User: What is the target, and where is its site? Here are the sequences.

Target: MKERLLKRFSRWEEASHAAFEESDSNALMESIRDDLEKIYNTKRGTVLIDEDFGLPDFSYMLNGYSAPDVGLILQQLLLQTKKYEPRLDTLQVKYIEQNKFPGKLQFQLSARIKIIERELPFNVNAFLSDDGSVSLTAY

Starting minibinder: SRRRRARERNIEIRRNLDFLNYYPGKVSDRGLRKFIRYLRRAVEEGNPVAEEVLRKVEAYARRRAQ

A model of the two together, with the target as the first chain:
Amino acid sequence: MKERLLKRFSRWEEASHAAFEESDSNALMESIRDDLEKIYNTKRGTVLIDEDFGLPDFSYMLNGYSAPDVGLILQQLLLQTKKYEPRLDTLQVKYIEQNKFPGKLQFQLSARIKIIERELPFNVNAFLSDDGSVSLTAY
Amino acid sequence: SRRRRARERNIEIRRNLDFLNYYPGKVSDRGLRKFIRYLRRAVEEGNPVAEEVLRKVEAYARRRAQ
């Protein structure tokens, strides 16, 4: 880490290598969930430094006039997560067709968190709302 | 309005700074040049936030090139 501008990242990286405990496991899962929410709630093309960062705007699919292209959404969730969240391995994304949340699309993400010589489960639902926002909840 | 435009510039600047801080390994020279050009354009418009950020990002870019 080379600059004061990047000091925050360096401190986070050092904390990621700290000794692992059960309470650290919950904090790690929460950290990953927060970072994924950042990725999924960034519209692609709005970060000049990396125009590939973030999801395409899917709001046109959520208007109720036509069936959404869930395959495209699945592909983008997979690609963005694999590219920008290196702590996750063996990522799988599943569309939940019979969800009970009106106005939302539900995708289940399952993966393993790779920590030094350990693997932990990472399981969250991603709810894509008609305003284009994405929220993550553990399952 | 000029205040609305300045606010929109500052949002974009913050978004790129956050990316630079969170994903330094994903920062390309081309992407960094795009951000610097954006900052220079905002400085020409008289944006004081862009002036401060441009100095920091240019210093970072010089050290990165060494």

Advisor: The target is TssE, a baseplate subunit of the type VI secretion system in Gammaproteobacteria. Its site combines loop residues T42, T46 to E51 and F53 with helical residues D35, I39, K83 and Y84. All structures and binding changes here are computed predictions, not observations.

User: Should Y23R be avoided?

Advisor: Yes, predicted binding drops. Binder loop residue Y23 rests against target F53 and Y84. Arginine instead forms salt bridges with target D35 and E85, near the like-charged R87, and the binder shifts. The new pairings apparently cannot replace aromatic packing.

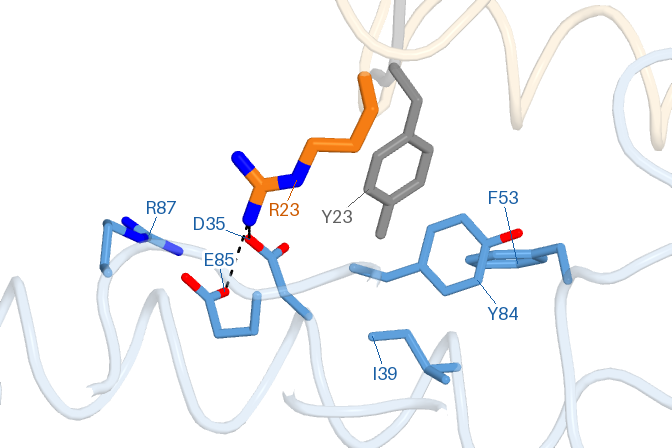
Y23R, with the old side chain gray, the new one orange, and target D35, F53, Y84, E85 and R87 blue. These views use one predicted model apiece and draw its polar contacts as dashes; the text counts only contacts that most of the models share.

User: Is the N16F+Y22M variant predicted to strengthen or weaken binding?

Advisor: It is predicted to weaken it greatly. In the binder's first helix, N16 hydrogen-bonds to the backbone of target L48 and I49, while Y22 touches target K38. The variant cannot be placed reliably, and this pair alone cannot separate the edits' effects.

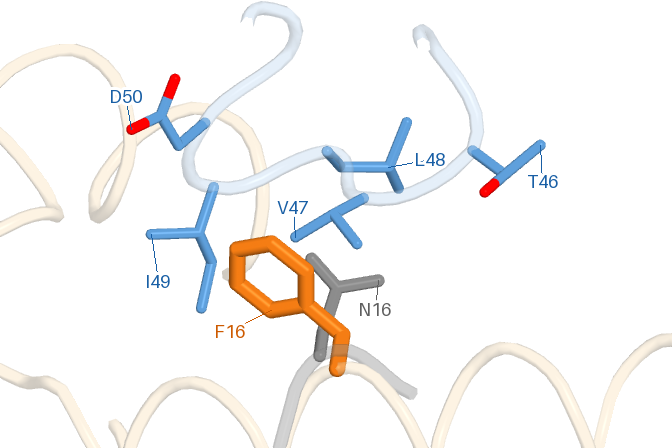
N16F overlaid on the earlier pose, beside target T46 to D50.

User: If only N16F were made, would binding suffer?

Advisor: Yes, modelled binding suffers badly, with no dependable pose, so this edit suffices for a large loss. Phenylalanine cannot make asparagine's hydrogen bonds to the target backbone, which likely anchor the binder.

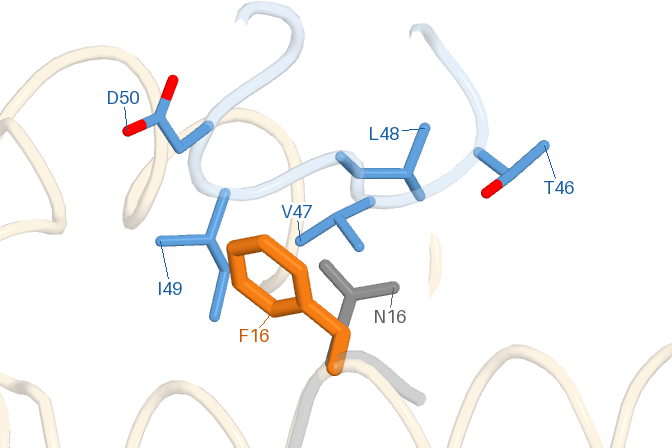
N16F alone, overlaid on the earlier pose near target L48 and I49.

User: Should Y23V+V27L be avoided?

Advisor: Yes, predicted binding falls sharply. These binder loop residues normally meet target F53 and Y84 (through Y23) and I49 (through V27). The new arrangement is uncertain, but keeping both hydrophobic is apparently not enough.

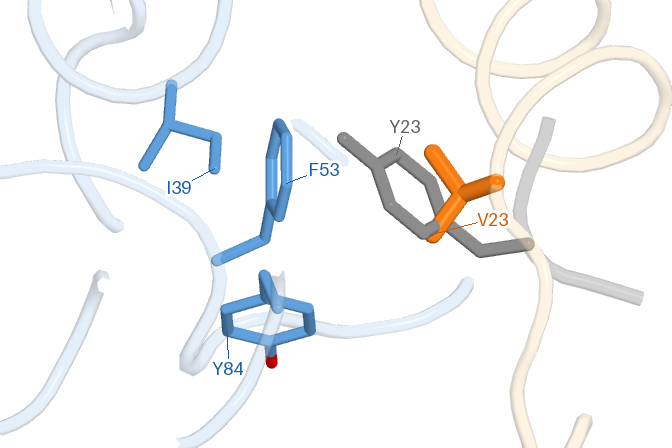
Y23V overlaid on the earlier pose, with target I39, F53 and Y84.

User: Does P24S strengthen or weaken binding?

Advisor: It is predicted to weaken it greatly, leaving no reliable placement. Binder P24 has no consistent target partner, so contacts do not explain this. Proline's rigidity may shape the loop carrying Y23.

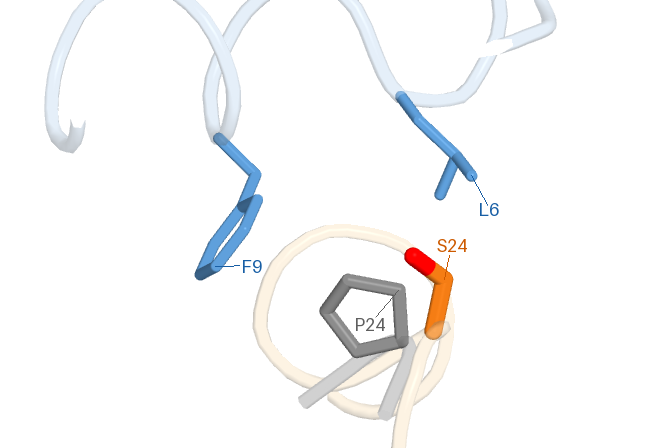
P24S overlaid on the earlier pose, with target L6 and F9.

User: Would binding suffer with E12L+F35G?

Advisor: Yes, computed binding suffers severely, and the pose becomes uncertain. Binder E12, in the first helix, lies against target L48, and F35, in the second, against I49. Glycine may leave a cavity and loosen its helix, though neither edit is isolated.

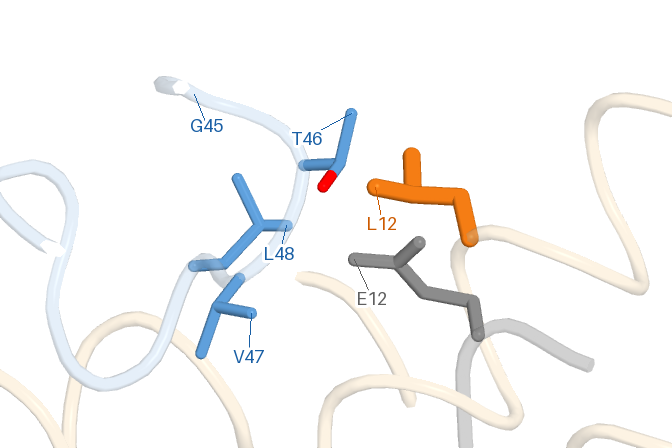
E12L beside target G45, T46, V47 and L48.

User: Should Y22K be avoided?

Advisor: No, it boosts predicted binding, and this variant replaces the start as the running best. The binder trades tyrosine's contact with target K38 for a salt bridge to D35. That attraction seems to outweigh the nearby positive charge of target R87 and the loss of binder R15's contact with target T46.

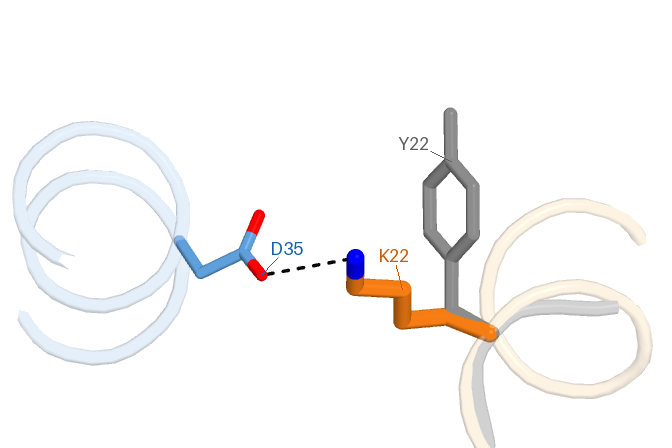
Y22K and target D35, with the old binder overlaid on the new pose.

User: With Y22K carried forward, does E52W strengthen or weaken binding?

Advisor: It is predicted to weaken it. In the binder's third helix, E52 touches target L6, whereas tryptophan touches K2. Both lie outside the main site, and the swap does not clearly explain the loss.

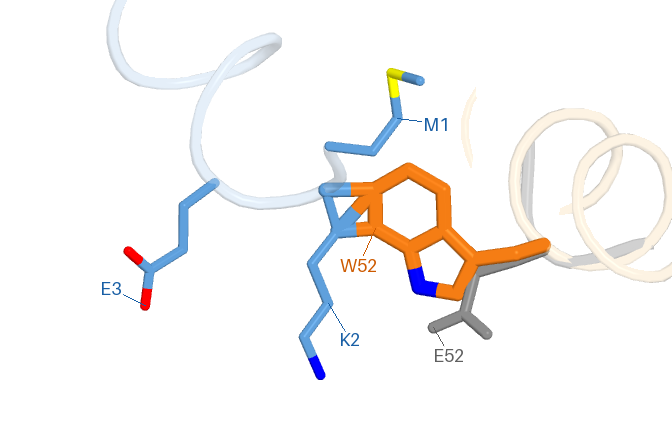
E52W near target M1, K2 and E3, with the old binder overlaid on the new pose.

User: If R14K+L17F were made, would binding suffer?

Advisor: No, it is expected to hold steady, so the running best stays. First-helix R14 touches target L5 near the like-charged R8, and binder L17 touches target F9. The binder shifts and neither replacement keeps a stable contact, suggesting these interactions are dispensable.

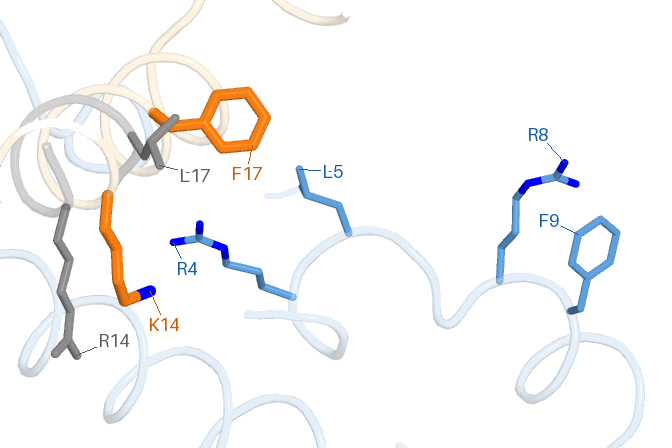
R14K+L17F with target R4, L5, R8 and F9.

User: Should V49L be avoided?

Advisor: Not necessarily; it is predicted to be neutral, though it is not kept. Binder V49, in the third helix, meets target K2 and L5, while leucine finds no lasting partner. That peripheral packing probably contributes little.

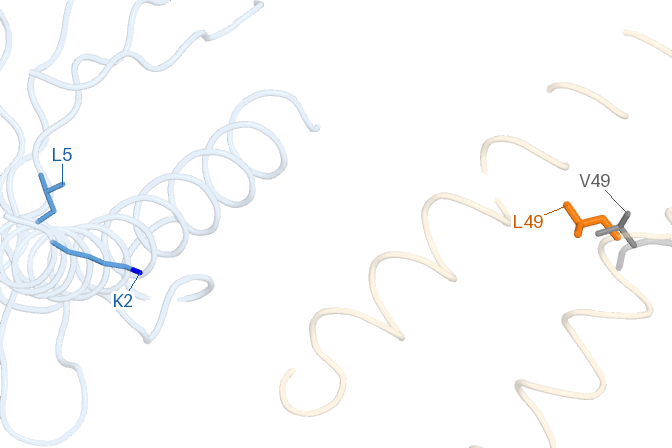
V49L with target K2 and L5.

User: Does N16L+L20F strengthen or weaken binding?

Advisor: It is predicted to weaken it greatly, with no trustworthy pose. Leucine resembles binder N16 in size but lacks its hydrogen-bonding amide. First-helix L20 touches target I49 and makes a backbone hydrogen bond to target W12, so enlarging it may also matter.

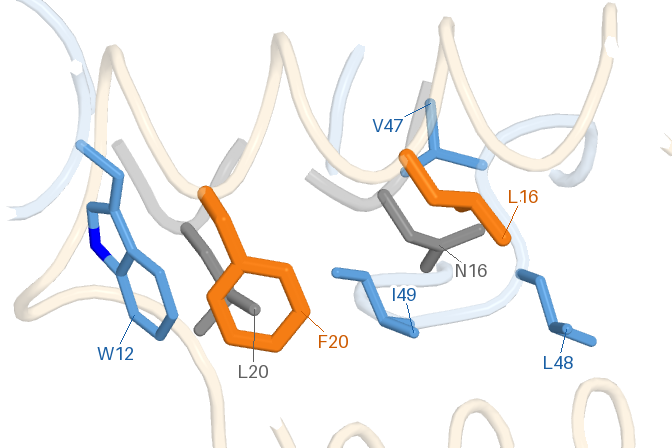
N16L+L20F with target W12, V47, L48 and I49.

User: Would binding suffer with L20E+P48L?

Advisor: Yes, modelled binding suffers. Glutamate only grazes target I49 and loses the bond to W12, while third-helix position 48 loses its faint contact with target K2. The binder shifts, and its R15 regains target T46. Placing a charge beside hydrophobic I49 is a plausible cost, but the edits come together.

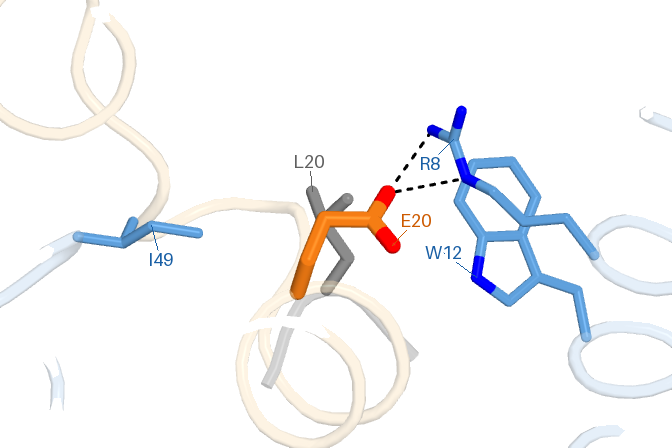
L20E with target R8, W12 and I49.

User: Should N16I+K34W be avoided?

Advisor: Yes, predicted binding drops steeply, and the binder has no clear position. Isoleucine cannot reproduce binder N16's hydrogen bonds, and tryptophan cannot keep second-helix K34's salt bridge to target E51. Either loss could contribute.

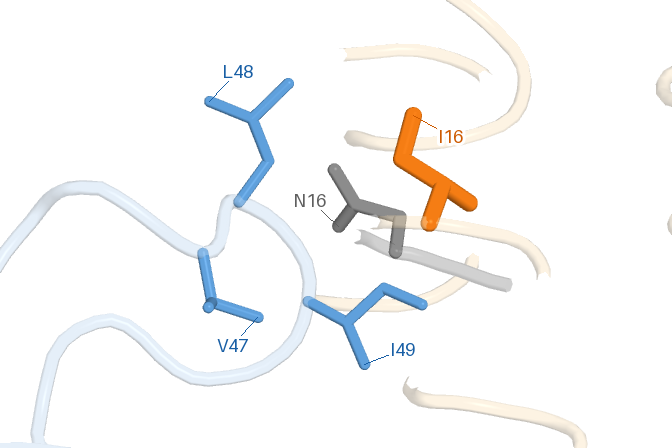
N16I overlaid on the earlier pose, with target V47, L48 and I49.

User: Does D18K+Y23D strengthen or weaken binding?

Advisor: It is predicted to weaken it greatly. First-helix D18 pairs with target R8 and K38, and binder Y23 lies against target F53 and Y84. The new contacts are uncertain, but charge reversal and loss of the ring are both plausible causes.

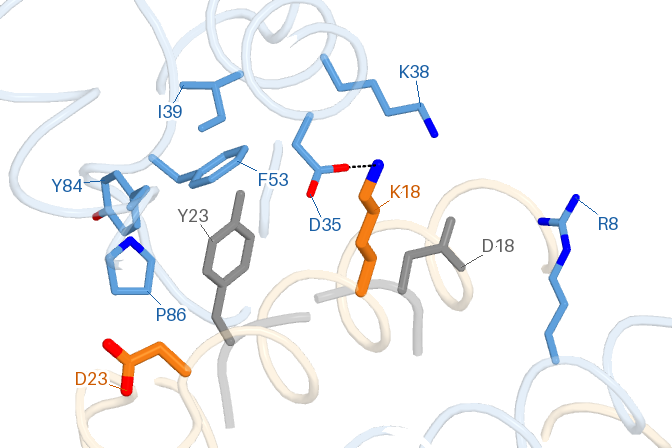
D18K+Y23D with target R8, K38, F53 and Y84.

User: If I13V+N16Q were made, would binding suffer?

Advisor: Yes, computed binding suffers heavily, with no settled pose. First-helix I13 has no regular target contact. Glutamine keeps binder N16's amide, but its extra length may misalign it with the target backbone. An effect of I13V cannot be excluded.

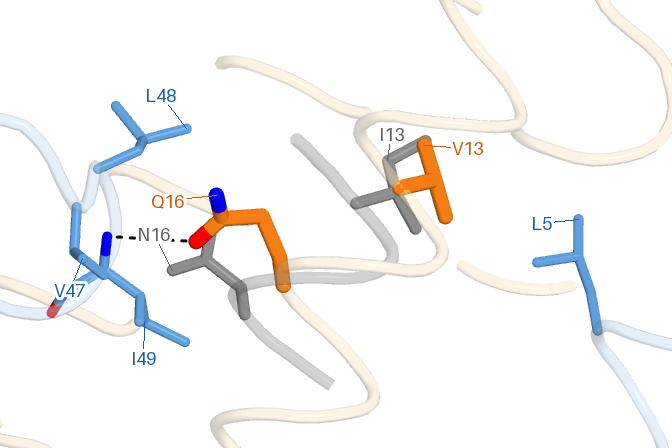
I13V+N16Q with target L5, V47, L48 and I49.

User: Should K56F be avoided?

Advisor: Not necessarily; predicted binding is about the same, and the running best stands. This third-helix position switches from target F9 to L6. Binder N16 gains contact with target V47 while binder L20 loses target I49, changes that may balance.

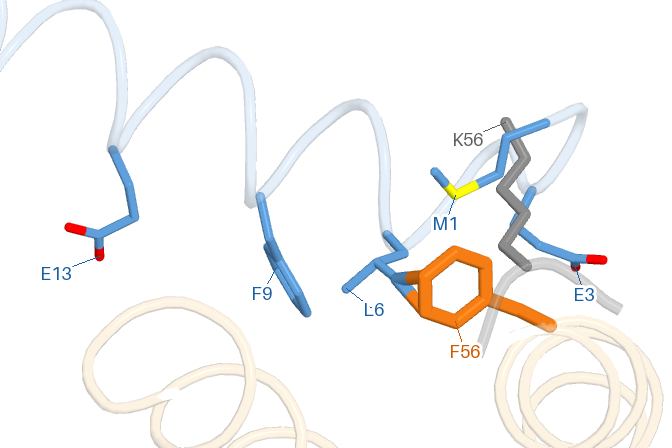
K56F with target L6, F9 and E13.

User: Does G31M strengthen or weaken binding?

Advisor: It is predicted to weaken it greatly. Second-helix G31 just brushes target L48 and I49, whereas methionine presses against I49, which binder L20 no longer reaches. Binder R15 and K34 gain contacts with target T46 and L48 respectively, so contacts alone explain the loss poorly. Added bulk may disturb a close fit.

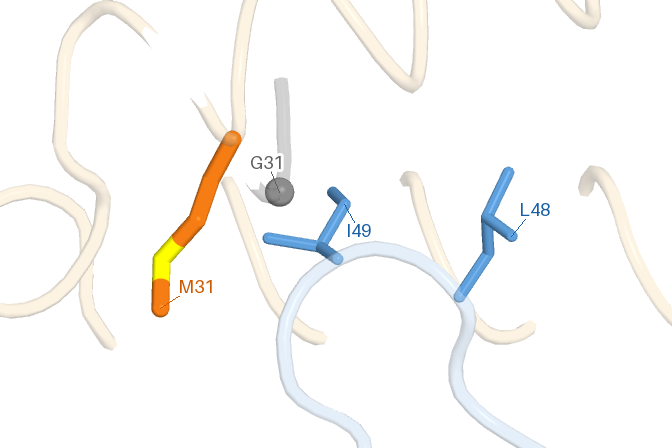
G31M with target L48 and I49.

User: Would binding suffer with F19P?

Advisor: Yes, it is expected to suffer. First-helix F19 touches target V47, I49, D50, F53 and Y84, and proline keeps only I49 and F53. Binder Y23 gains a hydrogen bond to target Y84's backbone, but binder K26 loses its bond to target K83. Proline probably underfills the space and may strain the helix.

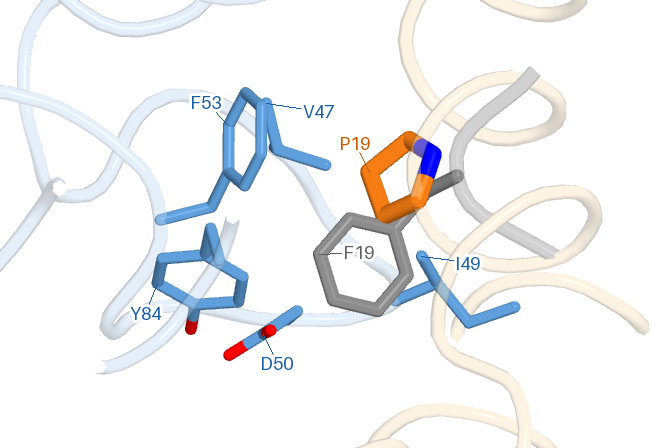
F19P with target V47, I49, D50, F53 and Y84.

User: Should F19H+K34R be avoided?

Advisor: No, it boosts predicted binding and becomes the running best. Histidine retains phenylalanine's contacts except target Y84 and adds a hydrogen bond to D50. Arginine keeps the salt bridge to target E51, lies against L48 and hydrogen-bonds to its backbone, while binder N16 stops packing against L48. Both edits add polar bonds that plausibly suit this loop, so neither gets sole credit.

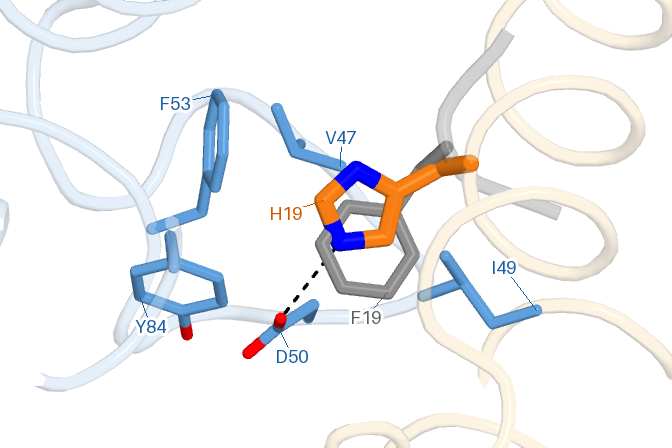
F19H with target V47, I49, D50, F53 and Y84.

User: Which design is best overall?

Advisor: The design carrying Y22K+F19H+K34R is predicted to bind far better than the start, with a confidently modelled interface.

Final sequence: SRRRRARERNIEIRRNLDHLNKYPGKVSDRGLRRFIRYLRRAVEEGNPVAEEVLRKVEAYARRRAQ

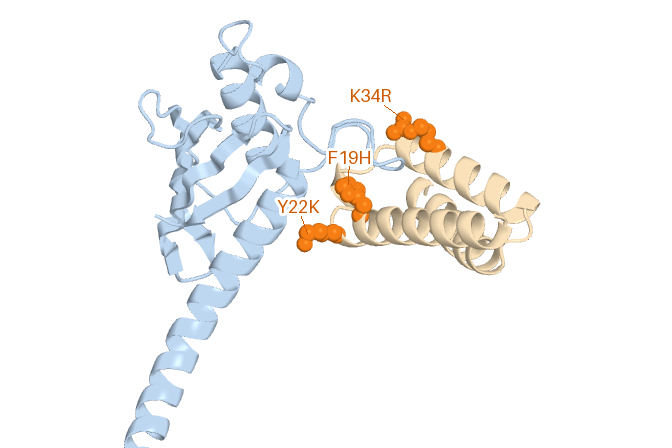
The final complex, with the target pale blue, the binder pale orange and the side chains changed by Y22K+F19H+K34R as orange spheres.

User: What does this target want from a binder?

Advisor: The predictions favor hydrogen bonds to the target loop around L48 and I49, surrounded by hydrophobic packing. Binder N16 bonds to that backbone, while binder L20, V27 and F35 gather around target I49 and binder Y38 covers L48. An aromatic ring at binder position 23 suits target F53 and Y84.

For the target's acidic residues, they favor lysine at binder position 22 facing D35 and, as a pair, histidine at 19 facing D50 with arginine at 34 facing E51.

In the binder, they argue against replacing N16 or P24, removing the ring at 23, adding bulk at 31 or putting proline at 19. Third-helix edits facing the target's N-terminal segment bring no predicted gain.